# Fitting a minibinder to an Rrf2 family regulator

An isoleucine juts from a helix in the middle of this binding site, with greasy side chains beside it and lysines and glutamates farther out. It belongs to an Rrf2 family transcriptional regulator from the Bacteroidota/Chlorobiota group, and the sequence used may be just one domain of that protein.

Target sequence: MFSKACEYGIKAAIFIATKSYEDKRVSPKEIAEKINSPQAFTAKILQSLVRNDIVSSVKGAYGGFEIQKNRISQVKLAQIVKAIDGDSIYMAAV

The starting design was a three-helix minibinder of 66 residues.

Starting sequence: DDKKKKVLEKAEIKFQKLLDLLKENKGDKDNEDKYIEVASEIFKELKEFIEGGDSPEAFEKFIRLQ

Modelled complex:
Amino acid sequence: MFSKACEYGIKAAIFIATKSYEDKRVSPKEIAEKINSPQAFTAKILQSLVRNDIVSSVKGAYGGFEIQKNRISQVKLAQIVKAIDGDSIYMAAV
Amino acid sequence: DDKKKKVLEKAEIKFQKLLDLLKENKGDKDNEDKYIEVASEIFKELKEFIEGGDSPEAFEKFIRLQ
């Protein structure tokens, strides 16, 4: 239950980080497809990561999710777990 | 608690090495899925150890001690 949300959050962070080093932003749909997580659940995970300053959401036509390159190596596993646990998103249907 | 703390520390070291690899390779679309799977494996190892402590509350308390 709680561990699925954390697992998807960690997968999402790595995918976003990989693309951010390539100077690319990714949509919630792309993230959901890549990590094989339902879109609604993925959206809640991303909201938590943004709220806790782990990823950034950029609006607009070329927007999406990214992590600033100078911050990627500072991301901690415990940060992601705390963000997801603190936002109580473990009740997803997955 | 000391065993759970050490397991988390080892998981963080592996996670940091993965992030360092991403930085050195400037992403790397060809290995993207492998990076994601390695991250998932790191978490699964941590989860299996912590679940021996049973509850989400125990895991949450352990994380907060960090």
């Amino acid at each position: 239950m709680f561990s699925k949300a954390c697992e998807y959050g960690i997968k999402a962070a790595i995918f976003i980080a990989t693309k951010s080093y390539e100077d690319k932003r990714v949509s919630p749909k792309e993230i959901a497809e890549k990590i094989n997580s339902p879109q609604a659940f993925t959206a809640k995970i991303l909201q938590s990561l943004v709220r806790n300053d782990i990823v950034s959401s950029v609006k607009g036509a070329y927007g999406g999710f990214e992590i600033q390159k100078n911050r990627i190596s500072q991301v901690k596993l415990a940060q992601i777990v705390k963000a997801i646990d603190g936002d109580s998103i473990y009740m997803a249907a997955v | 608690d000391d065993k759970k703390k050490k397991v988390l520390e080892k998981a963080e070291i592996k996670f940091q090495k993965l992030l360092d690899l991403l930085k050195e390779n400037k992403g790397d679309k060809d290995n993207e899925d492998k990076y994601i799977e390695v991250a998932s494996e790191i978490f699964k190892e941590l989860k299996e150890f912590i679940e021996g402590g049973d509850s989400p509350e125990a895991f949450e308390k352990f994380i907060r001690l960090q």

Every structure and binding outcome here was computed, not measured. In each round, a script made a few swaps in the template, meaning the best binder design so far.

## The second helix and the central patch

Round 1 made D33S and S40D, whose predicted effect was to leave binding about as it was. Binder Ser33 replaced a salt bridge to target Lys34 with a hydrogen bond. Binder Asp40 gained a salt bridge to target Lys11, but put a negative charge beside target Glu7, which the serine had hydrogen-bonded. These trades may have cancelled, and the template stayed unchanged.

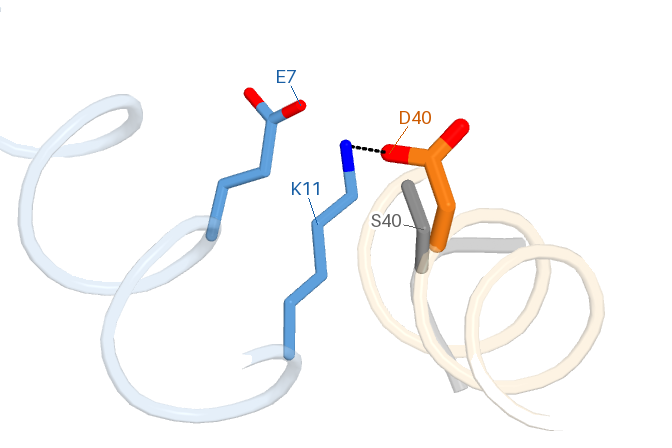
S40D beside target Glu7 and Lys11, with the old side chain in gray, the new one in orange and target residues in blue. Each close-up shows one of several predicted models, with close polar atoms joined by dashes; the text goes by what most predictions agree on, which may be fewer bonds.

In round 2, swapping in F15L, L22Y and L46S left a far weaker predicted binder. In the template, binder Phe15 lay against target Ile14, Val75, Lys76 and Leu77, the central patch, while binder Leu22 met target Ile14 and Tyr21. The variant could not be placed reliably on the target. Disrupted hydrophobic packing is a plausible cause, but no single swap can be blamed.

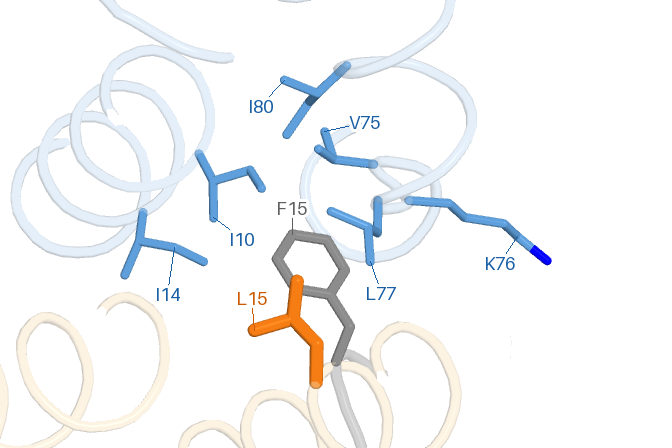
F15L with target Ile10, Ile14, Val75, Lys76, Leu77 and Ile80.

Round 3 placed F43A and F62W in the template and shifted predicted binding favorably. Binder Phe43 had rested on target Ser3, Cys6, Glu7 and Ile10, of which alanine kept only Glu7. Binder Trp62 made no consistent target contact at this stage. Meanwhile, binder Phe15 picked up target Ile10 and Ile80, so removing a bulky ring may have let the central patch seat more closely. The swaps were not tested separately, and both were carried forward.

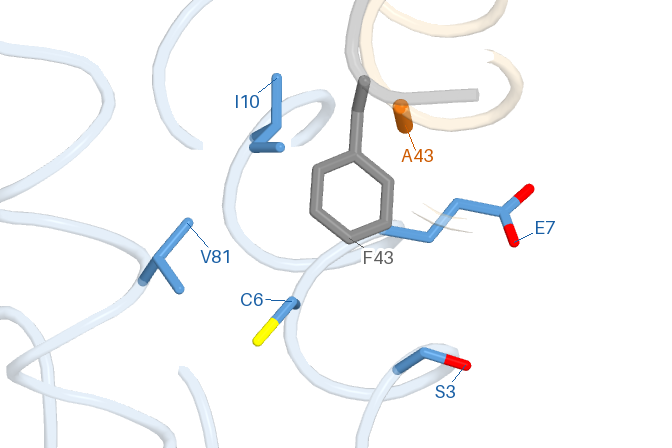
F43A with target Ser3, Cys6, Glu7, Ile10 and Val81.

With A43R and E51H installed in round 4, the design was predicted to be an inferior binder. Binder Arg43 formed a salt bridge with target Glu7 and hydrogen bonds to the backbone of target Phe2 and Ser3, but also approached the positive charge of target Lys4. Position 51 stayed clear of the target. Repulsion or renewed bulk may have outweighed the new bonds, and the template kept Ala43.

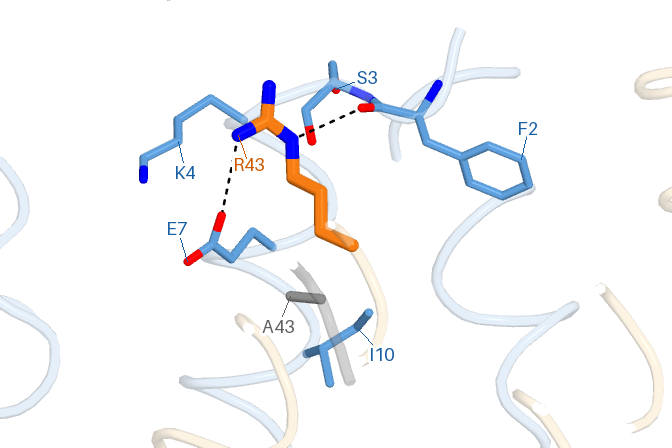
A43R with target Phe2, Ser3, Lys4, Glu7 and Ile10.

## Along the first helix

Round 5 made E12R and L18Y, and their computed effect was to weaken binding greatly. Binder Glu12 had hydrogen-bonded to the backbone of target Leu77 and Ala78, at the start of a helix, where exposed amide groups generally welcome a negative charge. Arginine only grazed target Leu77, and binder Tyr18 lost the leucine's contact with target Ile14. A misplaced positive charge, the lost packing or both could be responsible.

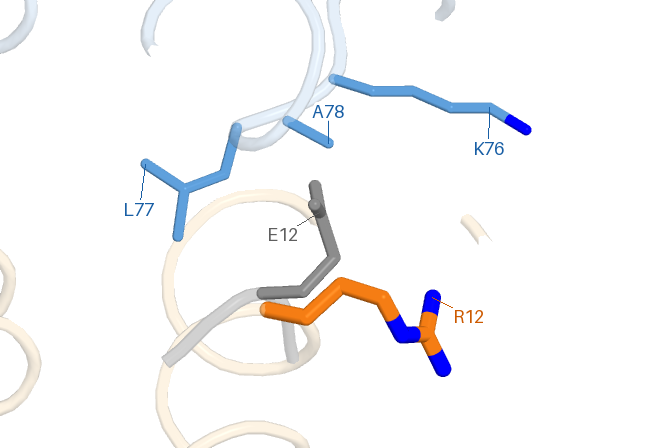
E12R with target Lys76, Leu77 and Ala78.

Swapping in E12L and I36L in round 6 left an about equally good predicted binder, and neither swap was kept. Binder Leu12 gave up the backbone hydrogen bonds but still leaned on target Leu77. Binder Leu36 retained target Lys11, Phe15 and Lys34 and added Ile14. The glutamate's bonds therefore seemed dispensable, at least with this packing in their place.

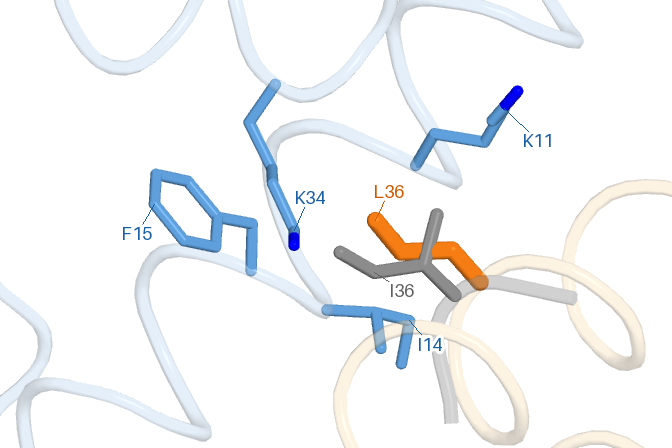
I36L with target Lys11, Ile14, Phe15 and Lys34.

In round 7, A11I, K26V and D54G moved modelled binding in a favorable direction. In a binder loop, Lys26 had only skimmed target Tyr21 and Glu22, whereas valine settled against the tyrosine, whose ring is a natural partner for a nonpolar side chain. Binder Ile11 hardly reached target Leu77, like the alanine before it, and position 54 had no lasting target contact. Valine offered the most visible explanation, though it was never tested alone. All three swaps joined the template.

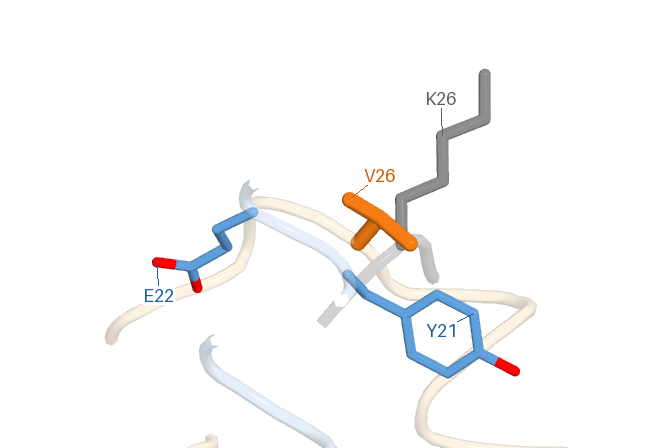
K26V with target Tyr21 and Glu22.

With Q16S, L22I and Q66N installed, round 8 gave a roughly equivalent binder in the prediction. The shorter binder Ser16 lost a hydrogen bond to the backbone of target Val75. Binder Ile22 kept target Ile14 and Tyr21 while exchanging Ala17 for Thr18, and binder Asn66 stayed on target Ala78. Small gains and losses may have balanced, and the template stood.

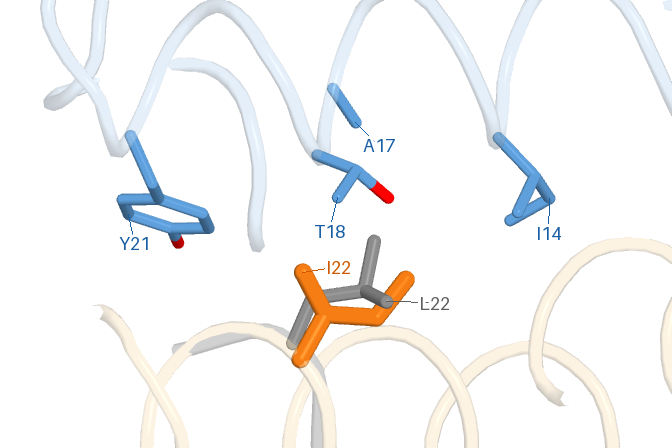
L22I with target Ile14, Ala17, Thr18 and Tyr21.

## The charged rim and the middle of the interface

Round 9 made E32H, I42P and L46M, whose predicted effect was to weaken binding sharply. Binder Glu32 had formed salt bridges with target Lys19 and Lys34, which histidine gave up for a hydrogen bond to target Glu22. Binder Met46 kept the leucine's partners. Binder Pro42 scarcely met the target, but proline lacks the backbone amide hydrogen a helix relies on. Lost charge pairing and a strained second helix are both reasonable suspects.

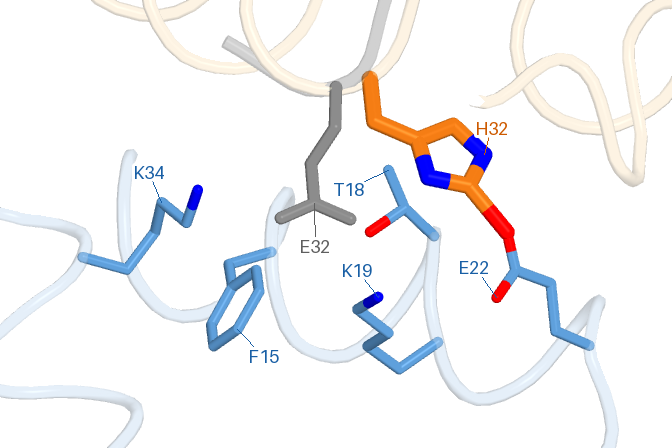
E32H with target Phe15, Thr18, Lys19, Glu22 and Lys34.

Swapping in F15Q, L19I and E60K in round 10 left a binder expected to be weaker. Binder Gln15 hydrogen-bonded to the backbone of target Val75, but of the ring's packing partners it kept only Leu77. Nearby, binder Glu12 lost much of its hold. Binder Ile19 traded target Val75 for Ser73, and binder Lys60 removed a like-charge pairing with target Asp85. That relief apparently could not make up for thinner central packing.

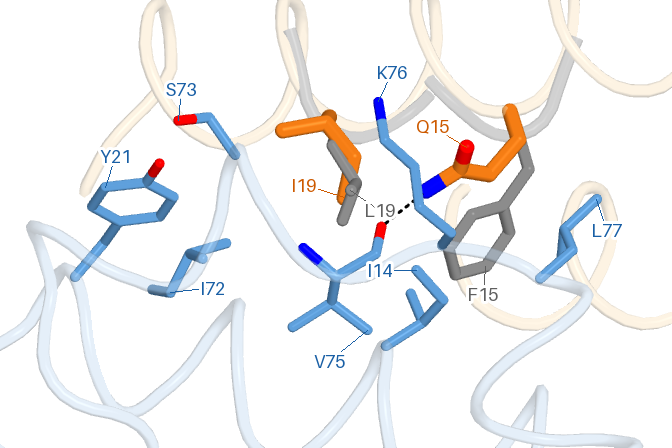
F15Q and L19I with target Ile14, Tyr21, Ile72, Ser73, Val75, Lys76 and Leu77.

Round 11 placed F15L, G27R and F59W in the template and shifted predicted binding very unfavorably. Binder Leu15 still touched target Lys76 and Leu77, but no longer Ile14, Val75 or Ile80. Binder Arg27 brushed target Glu22 and binder Trp59 lay on target Val81, as their predecessors had. The contacts suggest that leucine was too small to span the patch, although the other swaps may have contributed.

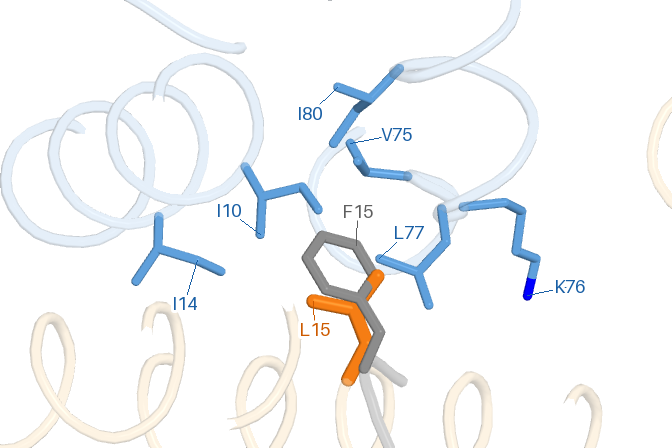
F15L with target Ile10, Ile14, Val75, Lys76, Leu77 and Ile80.

With A39M and S40Q installed in round 12, the modelled binder was far inferior. Binder Met39 kept alanine's contacts with target Lys11 and Ile14 and added Ile10, while binder Gln40 stayed on target Lys11. On either side, however, binder Ile36 lost target Lys11 and binder Ala43 lost target Glu7. The longer side chains may have propped the second helix away from the surface.

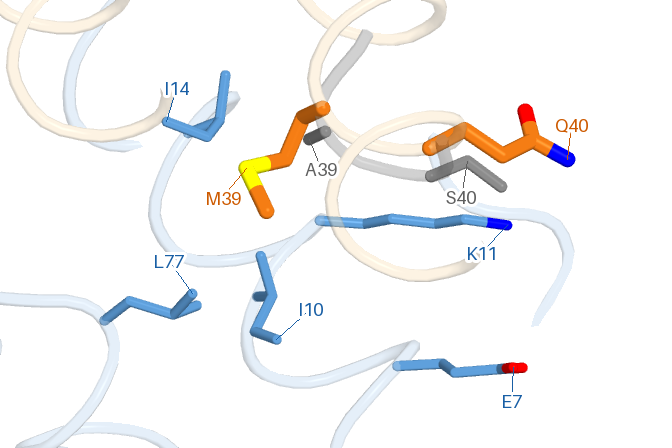
A39M and S40Q with target Glu7, Ile10, Lys11, Ile14 and Leu77.

Round 13 made L19S and A39Y, and what they did to predicted binding was weaken it severely. Binder Leu19 had covered target Ile72 and Val75, and binder Ala39 had tucked against target Lys11 and Ile14. No trustworthy arrangement of the new complex emerged, so one can only infer that serine removed useful packing, tyrosine crowded a tight space, or both.

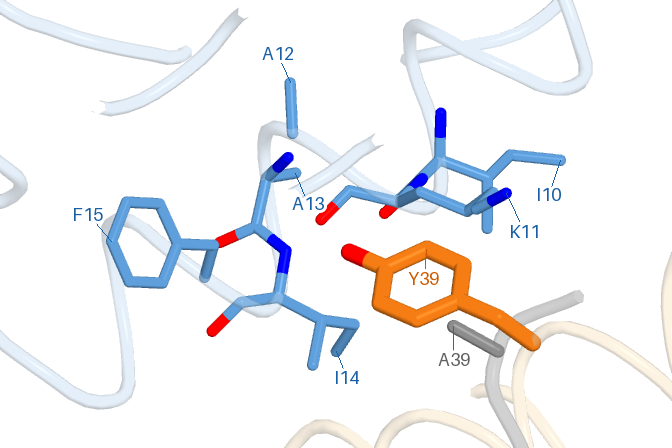
A39Y, laid onto the earlier design's pose, with target Ile10 through Phe15.

In round 14, swapping in F15M, A39M and E60K left a much weaker computed binder. Flexible methionines replaced both the binder's ring on the central patch and its small alanine beside target Ile14, while lysine reversed the charge near target Asp85. The variant's position was too uncertain to read new contacts from, but a disturbed fit around target Ile14 would agree with earlier rounds.

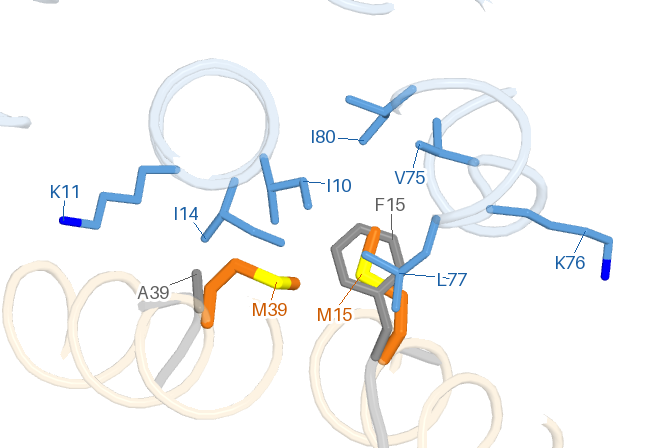
F15M and A39M with target Ile10, Lys11, Ile14, Val75, Lys76, Leu77 and Ile80.

Round 15 put F15I and A43Y into the template, with a large unfavorable shift in predicted binding. Again, there was no dependable model of the complex. Isoleucine may have lacked the reach of binder Phe15, and tyrosine returned a large ring to the spot where binder Ala43 had met target Glu7. The template was still the design from round 7.

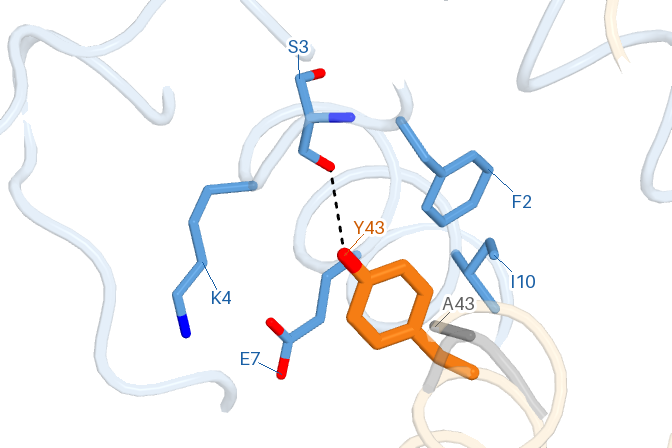
A43Y with target Phe2, Ser3, Lys4, Glu7 and Ile10.

## The edge around target Tyr21

With K5M and L22I installed in round 16, the design was predicted to be a superior binder, and it became the template. Binder position 5 had no regular target contact before or after. Binder Ile22 again exchanged target Ala17 for Thr18, and binder Leu19 gained target Ile14. Farther away, binder Ile50 met target Ile89 and binder Pro56 met target Tyr90. L22I had brought no net gain in round 8, so either its companions there masked a benefit or Met5 helped indirectly here. The contacts did not settle which.

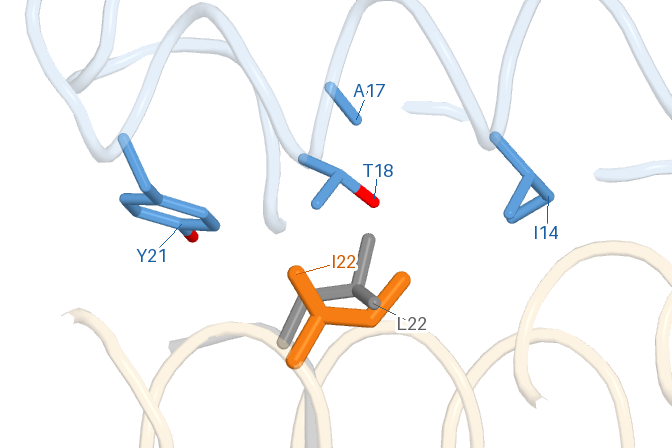
L22I with target Ile14, Ala17, Thr18 and Tyr21.

Round 17 made K23R and K61E, whose computed effect was to leave binding about the same. Binder Arg23 lay against target Tyr21 as lysine had, plausibly because both offer a long, positively charged arm to the ring. Binder position 61 remained off the interface. The recently gained contacts from binder Ile50 and Pro56 slipped away at no clear cost, and neither swap was kept.

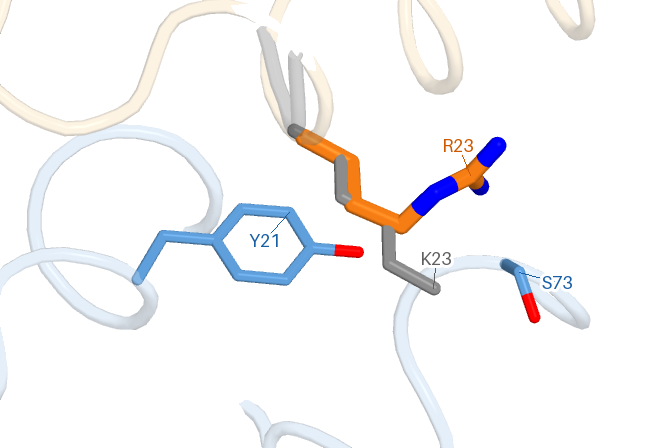
K23R with target Tyr21 and Ser73.

## The whole interface

The best design came from round 16 and carried K5M, A11I, L22I, K26V, F43A, D54G and F62W. It was predicted to bind far better than the start, with a confidently modelled interface.

Final sequence: DDKKMKVLEKIEIKFQKLLDLIKENVGDKDNEDKYIEVASEIAKELKEFIEGGGSPEAFEKWIRLQ

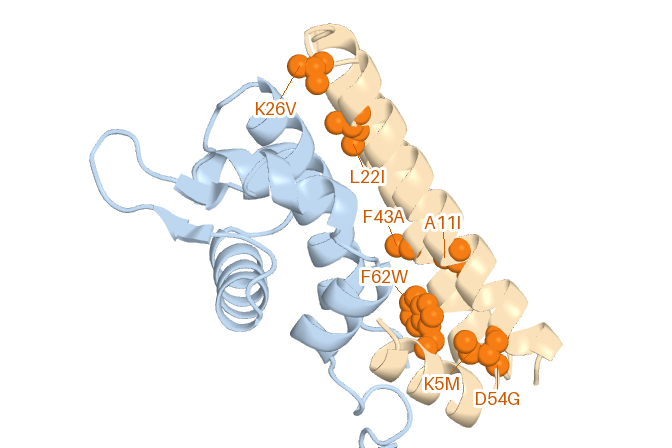
The final complex, with the target in pale blue, the binder in pale orange and side chains that differ from the start as orange spheres.

The predictions favored a broad aromatic side chain at binder position 15, where phenylalanine spanned target Ile14, Val75, Lys76, Leu77 and Ile80. Beside it, they favored aliphatic residues: binder Leu18, Leu19 and Ile22 around target Ile14, and binder Val26 on target Tyr21. On the second helix, they preferred small alanines at binder positions 39 and 43, and accepted isoleucine or leucine at 36.

Around that center, the best model kept binder Glu32 paired with target Lys19 and Lys34, and binder Glu12 at the backbone of target Leu77 and Ala78, although leucine was tolerated at 12. Binder Leu46, Ile50, Phe59, Trp62 and Ile63 extended the nonpolar surface across target Phe2, Leu77, Ala78, Val81, Ile89 and Tyr90.

Because swaps always came in groups, the cautions are inferences. The predictions argued most consistently against replacing binder Phe15, even with another hydrophobic residue, and against adding bulk at binder positions 39 or 43. On thinner evidence, they also favored avoiding a positive charge at binder position 12, tyrosine at 18 or 22, loss of the acid at 32, and proline within the second helix.